# Nanobody variants against a DUF6841 protein

The target was a DUF6841 domain-containing protein from Alphaproteobacteria.

Target sequence: MDAQVRKLFERYERLFRKSLAGDADMDEVTSVYASAFIAASPAGIMVGKNDDQLKQAMEQGYARYRAIGTKEMRIRDVRISPIDEHHCVAHVAWTSIFARKGQTDVTIDFDVHYLVQKLAGEPKIFGWVSGDEQEVLRKHGIA

Starting nanobody, numbered sequentially like the target: QVQLQESGGGLVQPGGSLRLSCAASGTTFYLTLLGWYRQAPGKERELVASISNIGEKNYAESVEGRFTISRDNVKNTLYLQMNSLKPEDTAMYYCRDFFYNSWGQGTQVTVSS

A model of the two together, with the target as the first chain:
Amino acid sequence: MDAQVRKLFERYERLFRKSLAGDADMDEVTSVYASAFIAASPAGIMVGKNDDQLKQAMEQGYARYRAIGTKEMRIRDVRISPIDEHHCVAHVAWTSIFARKGQTDVTIDFDVHYLVQKLAGEPKIFGWVSGDEQEVLRKHGIA
Amino acid sequence: QVQLQESGGGLVQPGGSLRLSCAASGTTFYLTLLGWYRQAPGKERELVASISNIGEKNYAESVEGRFTISRDNVKNTLYLQMNSLKPEDTAMYYCRDFFYNSWGQGTQVTVSS
């Protein structure tokens, strides 16, 4: 499972890069998620379904990332904590880089902890815990 | 784009009530976590209450039992019912959409005799 989960996040990173370039298929982008998921942060919980409304929302989210100057979103590290044969937590360290006109790029590091399930098929993300990443962007004047 | 507009603030006596409204326009309202923040003069902005897209509510300890957050996804409106108001509740109140990290302009609540 460890190697398959690492490949999941390599694919996630590649799809993020394609989405920043405006060149992504939202079916591929959402294929990393299970049919339902829970996202949590210090501000509360969001519950979602992997449906056409999610695809529309993610496309708008990526358009926003492009509009605020997102140059790159890359993974620095993946640390896997197994739970059982079919489940783990993937602790993913992300680096985001934002271009600013006539200025040095802004680099922001953040961690996301993903709940991953692998049954008979490919592993899928069914939840995650993060910080208030949007507030961090606001404080840096990016968003 | 999401735009947020607060209303319903005002001057009220201790023990009184106010209902704040936040009108939202945007395409992903039903997915977003929404919240009310407040900022008193000389203080940092603090989260007062939040409500998830499925209606899960969270409150700051200082307002629990007195304030009620709610949302109407048909009208795209967030509400804060404030009861048993105290002078300590005096602040500028802001609504926030966590998906887009959008804020309103704020509505002033003043609690004094």
């Amino acid at each position: 499972m460890d190697a398959q989960v690492r490949k999941l996040f390599e694919r996630y990173e590649r799809l993020f890069r394609k989405s920043l370039a405006g060149d992504a298929d939202m079916d591929e982008v959402t294929s990393v998620y299970a049919s339902a998921f829970i996202a949590a942060s210090p501000a509360g919980i969001m519950v979602g379904k992997n449906d056409d409304q999610l695809k529309q929302a993610m496309e708008q989210g990526y358009a926003r990332y492009r509009a605020i100057g997102t140059k790159e979103m890359r993974i620095r590290d993946v640390r896997i904590s197994p739970i059982d044969e079919h489940h783990c937590v993937a602790h993913v360290a992300w680096t985001s880089i934002f271009a600013r006109k006539g200025q040095t790029d802004v680099t922001i590091d953040f961690d996301v902890h993903y709940l991953v399930q692998k049954l008979a098929g490919e592993p899928k993300i069914f939840g995650w815990v993060s910080g208030d990443e949007q507030e961090v962007l606001r404080k840096h004047g990016i968003a | 784009q999401v735009q947020l507009q607060e209303s319903g603030g005002g001057l009220v006596q201790p023990g009184g009530s106010l209902r704040l409204s936040c009108a939202a326009s945007g395409t992903t309202f039903y997915l977003t976590l929404l919240g009310w923040y407040r900022q008193a003069p000389g203080k940092e902005r603090e989260l007062v209450a939040s409500i998830s897209n499925i209606g899960e509510k969270n409150y700051a300890e200082s307002v629990e039992g007195r304030f009620t957050i709610s949302r109407d996804n048909v009208k795209n409106t967030l509400y804060l019912q404030m009861n048993s108001l105290k002078p300590e509740d005096t602040a500028m109140y802001y609504c926030r959409d966590f998906f887009y990290n959008s804020w309103g302009q704020g509505t002033q609540v003043t609690v004094s005799s």

All structures and effects on binding were computed, not measured by experiment.

## The three binder loops

The first variant combined L31Y in CDR1, N53R in CDR2 and F98Y in CDR3, and its predicted affinity was lower than that of the starting design. Neither could be placed reliably on the target, so no contacts explained the difference.

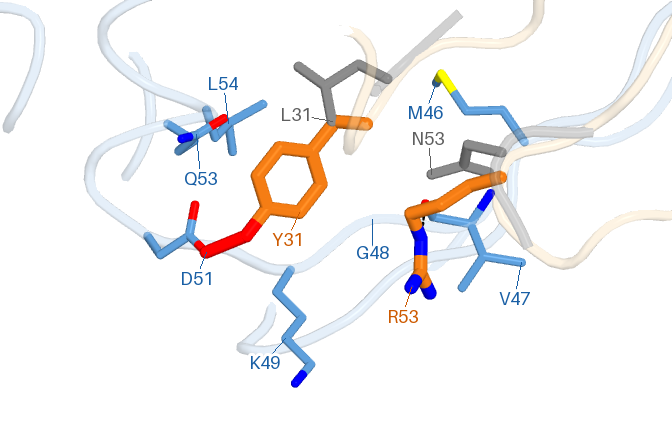
Binder swaps L31Y and N53R near target M46, V47 and Q53, with old side chains in gray, new ones in orange and target residues in blue. In every panel, a dashed line is a polar contact in that particular model; a bond that most other predictions lack is treated as absent in the text.

Next came Y30N in CDR1, which appeared to enhance binding in the model. The small, polar N30 made no lasting contact with the target, so the contacts left the gain unexplained. This became the best design so far.

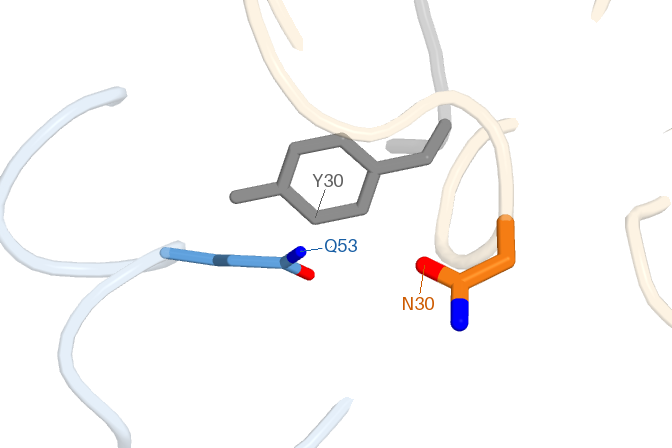
Y30N beside target Q53.

The CDR3 swaps R96I and F99W together improved predicted binding. R96 had formed a salt bridge with target D132, whereas I96 rested against target Q134. W99 kept the phenylalanine's contacts with target M46, L54 and A57, reached M58, and hydrogen-bonded to the A57 backbone. An indole offers a broad nonpolar face and an NH donor, which plausibly suited this greasy patch between strand and helix. Binder S52 and E56 also settled against target I45. Neither swap was tested alone, and both were kept.

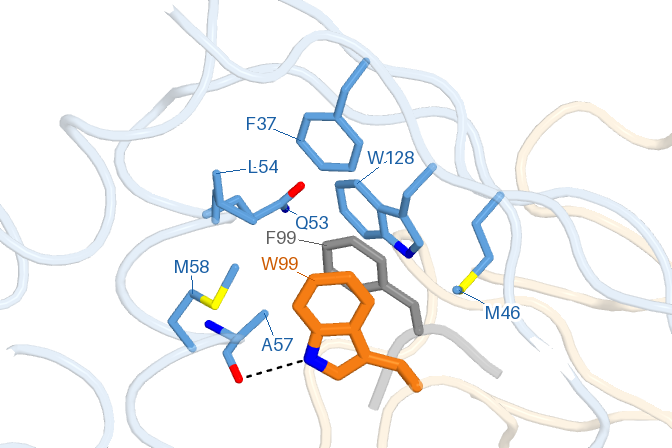
F99W among target M46, L54, A57 and M58.

## The target strand and neighboring loop

On the prediction, G26M in CDR1 with N53S and I54M in CDR2 would make binding much weaker. Binder N53 had hydrogen-bonded to the backbone of target V47, and I54 had leaned on the same residue. The shorter S53 lost its hold, M54 only grazed V47, and M26 lost the glycine's faint contact with target Q60. Binder S52 and E56 also left target I45. Loosening CDR2 from the strand probably outweighed a new salt bridge between binder E44 and target R138.

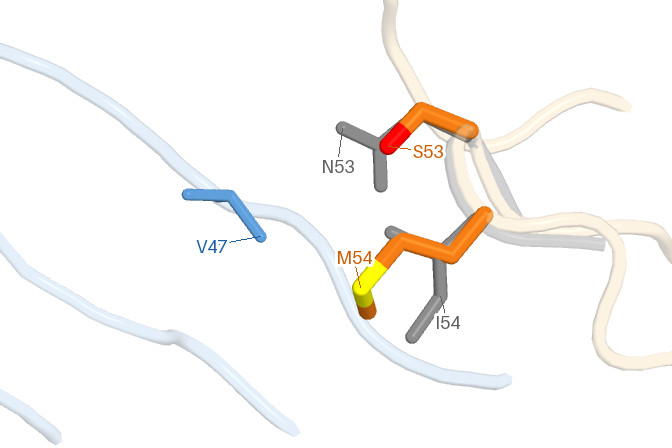
N53S and I54M near target V47, with the old binder laid onto the new pose.

With N58S in CDR2 and F98H in CDR3, modeled binding deteriorated against the best design so far. S58 lost a light touch on target A43 and G44, and binder L47 came away from A43. H98 kept the phenylalanine's contacts with target A43 and Q134 and added a hydrogen bond to Q134. That bond did not rescue the pair, perhaps because histidine offers less nonpolar surface.

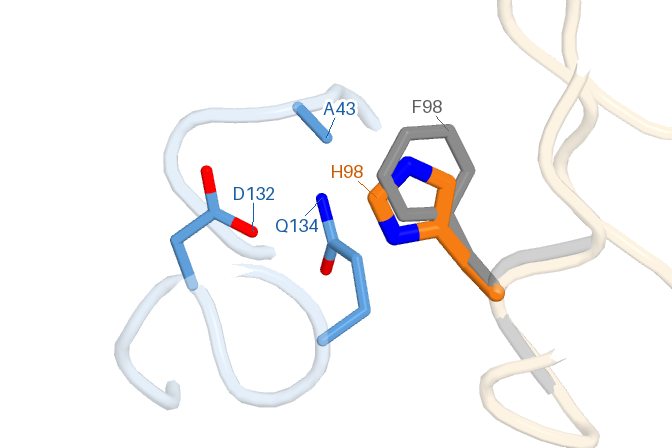
F98H near target A43, D132 and Q134.

## CDR3 and the target helices

After Y100G and N101A, the predicted affinity was lower. Binder Y100 had lain against target Q60 and G61, hydrogen-bonding to Q60 and, through its backbone, to R64. Binder N101 had hydrogen-bonded to target R64 and E133 while touching E133, Q134 and L137. The small replacements retained only contact with R64, without the hydrogen bonds, which likely weakened the loop's grip on both helices.

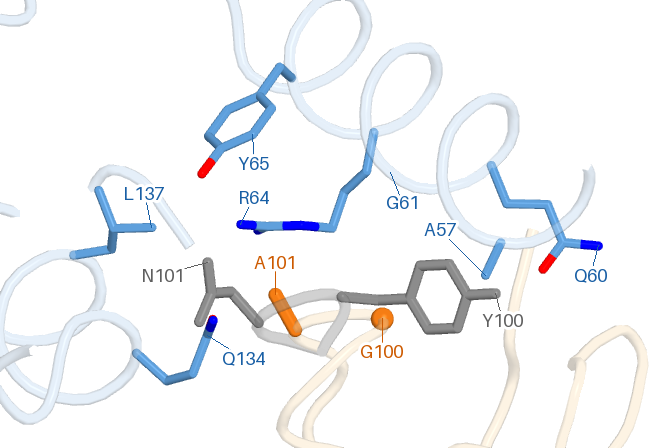
Y100G and N101A near target Q60, R64, Q134 and L137.

The W99K variant's computed affinity was far lower than that of the best design so far. Without the tryptophan against target M46, L54, A57 and M58, the model no longer found a dependable binding arrangement. A flexible, charged lysine was presumably a poor match for that nonpolar patch, and this lone swap marked W99 as an anchor.

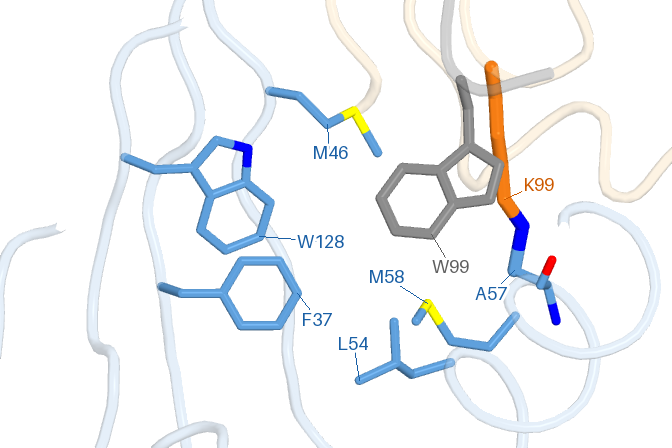
W99K among target M46, L54, A57 and M58.

Y100N was modeled next and appeared to leave binding essentially unaffected. N100 gave up target G61 but kept the contact and hydrogen bond with Q60 and the backbone bond to R64, while binder T28 gained contact with target A57. The aromatic ring thus seemed dispensable, though Y100 stayed in the best design so far.

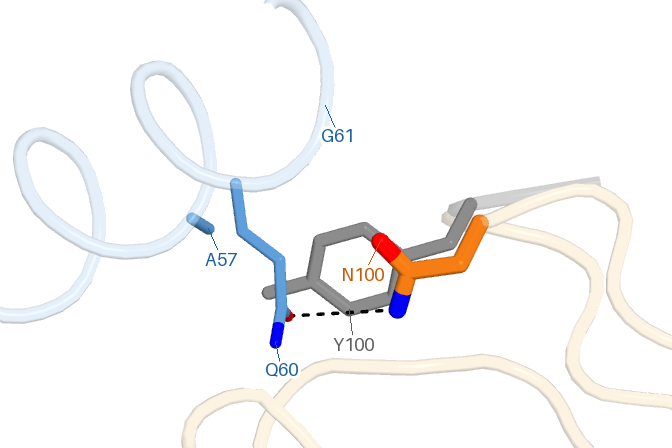
Y100N beside target A57, Q60 and G61.

## CDR1 and CDR3 across the target face

Pairing L33I in CDR1 with Y100N did not appreciably move predicted binding, and neither was adopted. Like leucine, I33 covered target A43, G44, I45 and M46, as might be expected of a similarly sized hydrophobe. N100 now held only its backbone bond to target R64. New backbone bonds from binder G26 and T28 to target Q60 may have offset losses elsewhere, including a salt bridge between binder E44 and target K139.

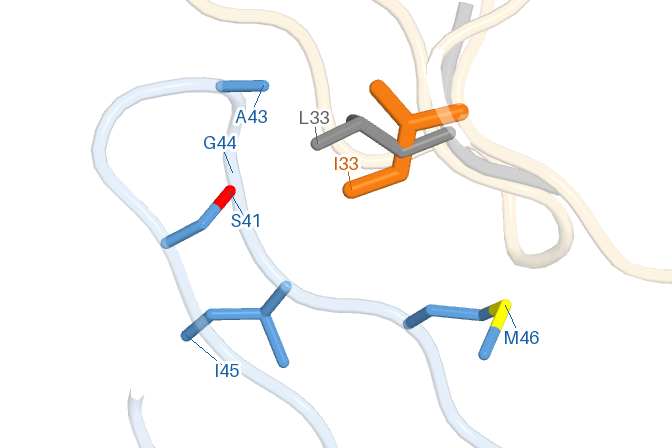
L33I against target A43, G44, I45 and M46.

The CDR1 prolines T28P and L33P were predicted to make binding much weaker. Position 28 shifted from target Q53 to A57, and P33 touched only M46 of the stretch from A43 to M46 that leucine had covered. Binder L47 and E56 also lost target A43 and I45, respectively. Proline restricts the backbone and lacks an amide hydrogen, so either swap may have distorted the binder as well.

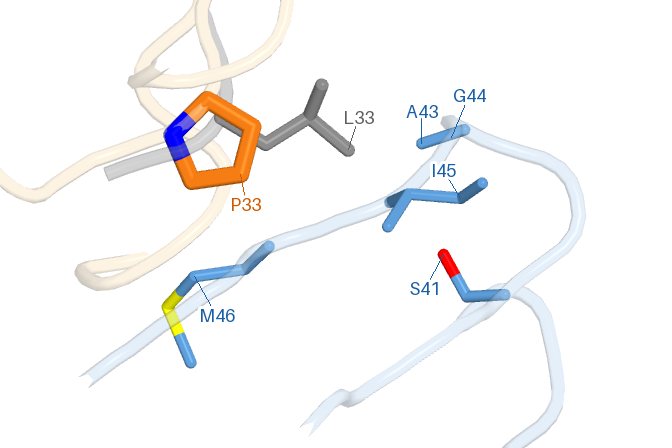
L33P beside target A43, G44, I45 and M46.

For Y100H with N101D, computed binding fell relative to the best design so far. H100 preserved the hydrogen bonds to target Q60 and R64 but lost G61. D101 kept target R64, Q134 and L137 but lost E133 entirely. Aspartate cannot donate a side-chain hydrogen bond as asparagine does and would repel a nearby glutamate, a plausible but unisolated cause.

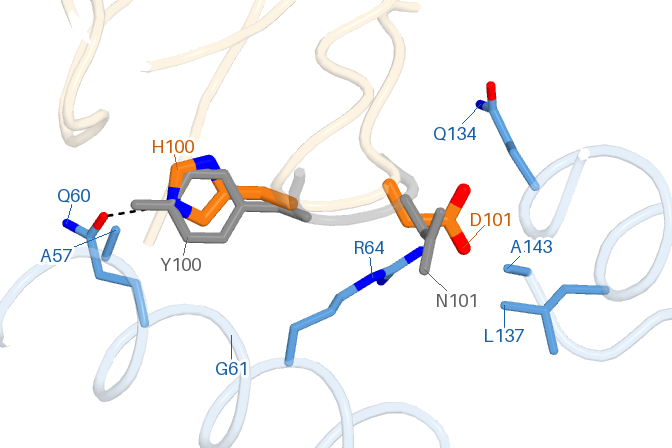
Y100H and N101D near target Q60, R64, Q134 and L137.

After W99Y, Y100E and N101V, the expected affinity was far lower. Y99 reached only target M46, losing the helix contacts and the bond to A57. E100 merely brushed target R64 despite their opposite charges. V101 touched target Q134 and L137 but lost the bonds to R64 and E133. With all three positions disrupted, the blame could not be divided.

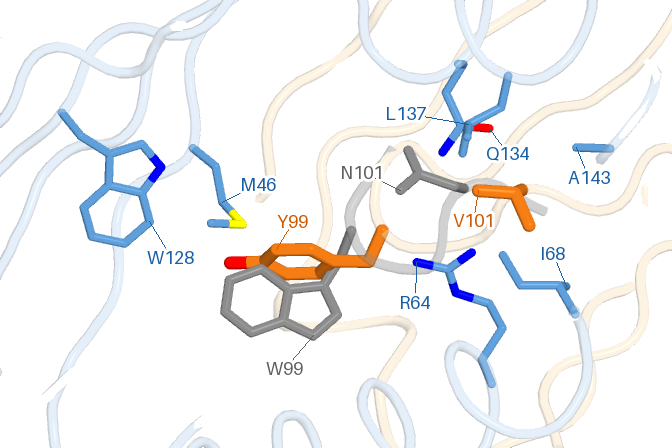
W99Y and N101V near target M46, R64, Q134 and L137.

The L33Q variant had a lower predicted affinity than the best design so far. Q33 gained a hydrogen bond to the backbone of target A43 and still touched A43 and G44, but it let go of I45 and M46. Given that isoleucine had been tolerated, nonpolar cover of this strand seemed worth more than the added bond.

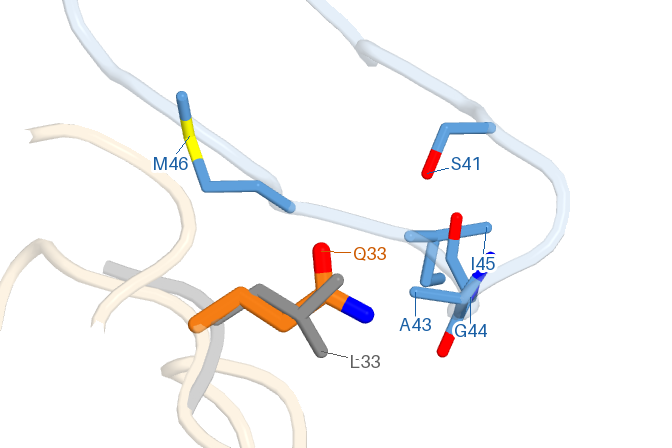
L33Q beside target A43, G44, I45 and M46.

Modeled together, N30R and Y100Q appeared to impair binding. R30 lost the slight contact that N30 made with target Q53 in the best design so far. Q100 still touched and hydrogen-bonded to target Q60, but lost G61 and the backbone bond to R64. Both tolerated N100 variants had kept that bond, so its loss may have mattered, although R30 could also have contributed.

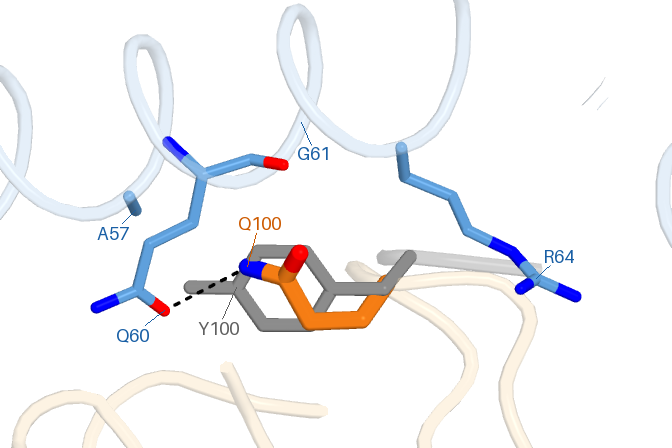
Y100Q near target Q60, G61 and R64.

The CDR3 set F98Y, Y100L and S102Y improved predicted binding. Y98 kept the contacts with target A43 and Q134. L100 gave up the hydrogen bond to target Q60 but lay against Q60 and R64, with its backbone bond to R64 intact. Y102 pressed against R64, which serine had only skimmed. Leucine and an aromatic ring can both cover an arginine's long side chain, which may have helped, as may new backbone bonds from binder G26 and T28 to target Q60. All three swaps were carried forward, including F98Y, which had also been in the unsuccessful first variant.

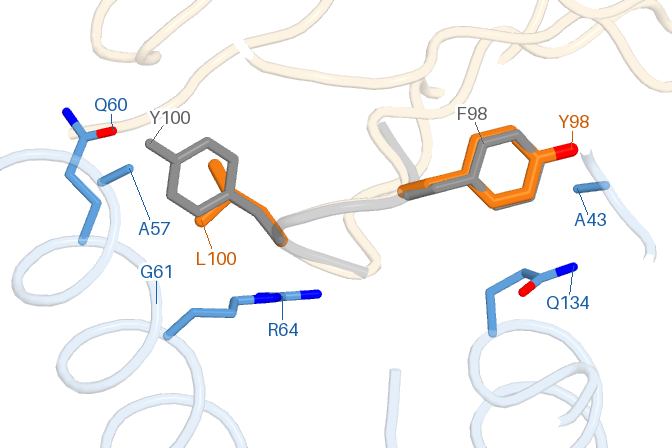
F98Y and Y100L near target A43, Q60, R64 and Q134.

## The nonpolar patch and target R64

On the prediction, L31F in CDR1 with S50N in CDR2 would make binding stronger. L31 had touched only target Q53, whereas F31 also reached F37, M46, L54 and A57, sharing the patch occupied by binder W99. N50 preserved the serine's hydrogen bond to the target A43 backbone. Binder R45 also moved away from the like-charged target R138. The wider nonpolar contact was the likeliest explanation, though F31 was not tested alone, and the earlier variant containing Y31 had fared poorly in a different background. Both swaps were kept.

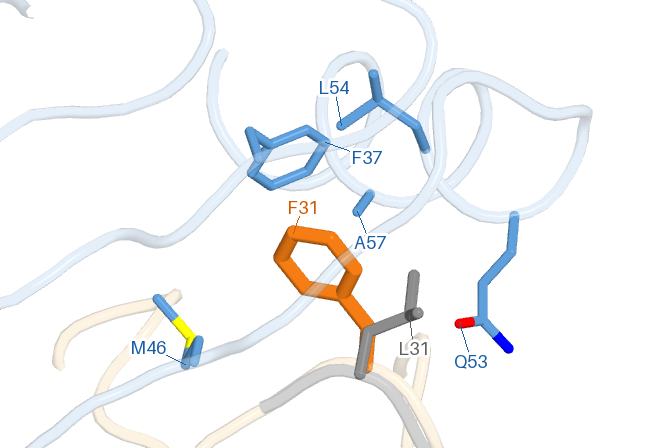
L31F among target F37, M46, Q53, L54 and A57.

With Y102F, modeled binding held roughly steady against the best design so far. Either ring rested on target R64, suggesting that the hydroxyl contributed little. Y102 was retained.

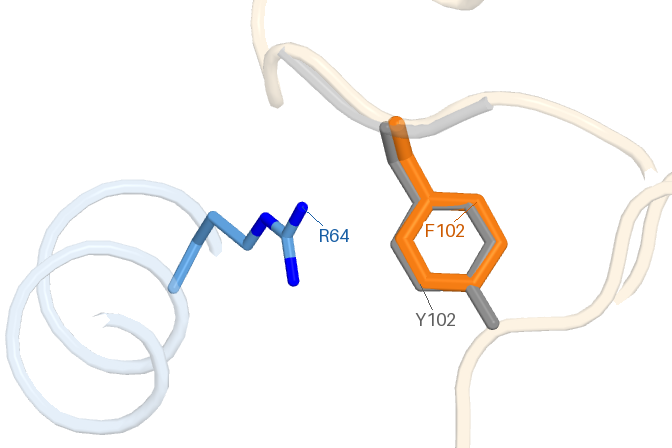
Y102F beside target R64.

## What this target wants from a binder

The best design overall carried Y30N, L31F, S50N, R96I, F98Y, F99W, Y100L and S102Y. It had a confidently modeled interface and far better predicted binding than the start.

Final sequence: QVQLQESGGGLVQPGGSLRLSCAASGTTFNFTLLGWYRQAPGKERELVANISNIGEKNYAESVEGRFTISRDNVKNTLYLQMNSLKPEDTAMYYCIDYWLNYWGQGTQVTVSS

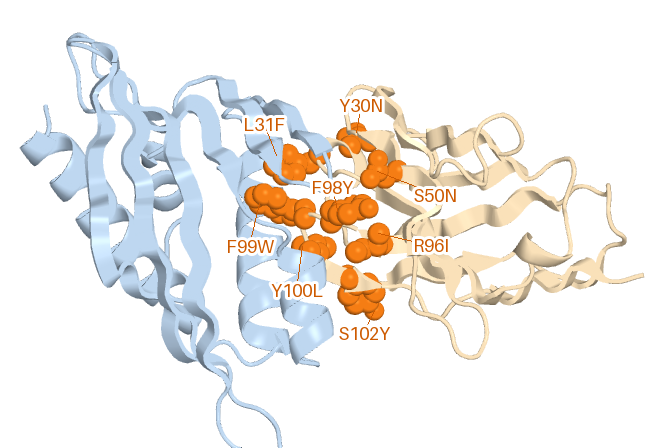
The final complex, with the target in pale blue, the binder in pale orange and side chains that differ from the start as orange spheres.

The predictions favored large aromatics on the target's nonpolar patch around F37, M46, L54, A57 and M58. Binder W99 was the best-supported anchor, with F31 alongside. The neighboring target stretch from A43 to M46 favored leucine or isoleucine at binder position 33, while binder N50, N53 and I54 held the target at A43 and V47.

Along the helices, the favored designs hydrogen-bonded to target R64 through the backbones of binder residues 100 and 101. Position 100 accepted tyrosine, asparagine or leucine, and position 102 either aromatic tried. Neutral N101, with I96 and Y98, covered target Q134, and the backbones of binder G26 and T28 bonded to target Q60. Away from the main contacts, binder position 30 did better with asparagine than tyrosine.

The predictions argued most directly against lysine at binder position 99 and glutamine at 33. Less certainly, since these came in combination, they disfavored CDR1 prolines, replacing N53 and I54, and small, acidic or branched substitutes for N101. An extra hydrogen bond or salt bridge did not by itself assure better predicted binding, especially where nonpolar contact was lost.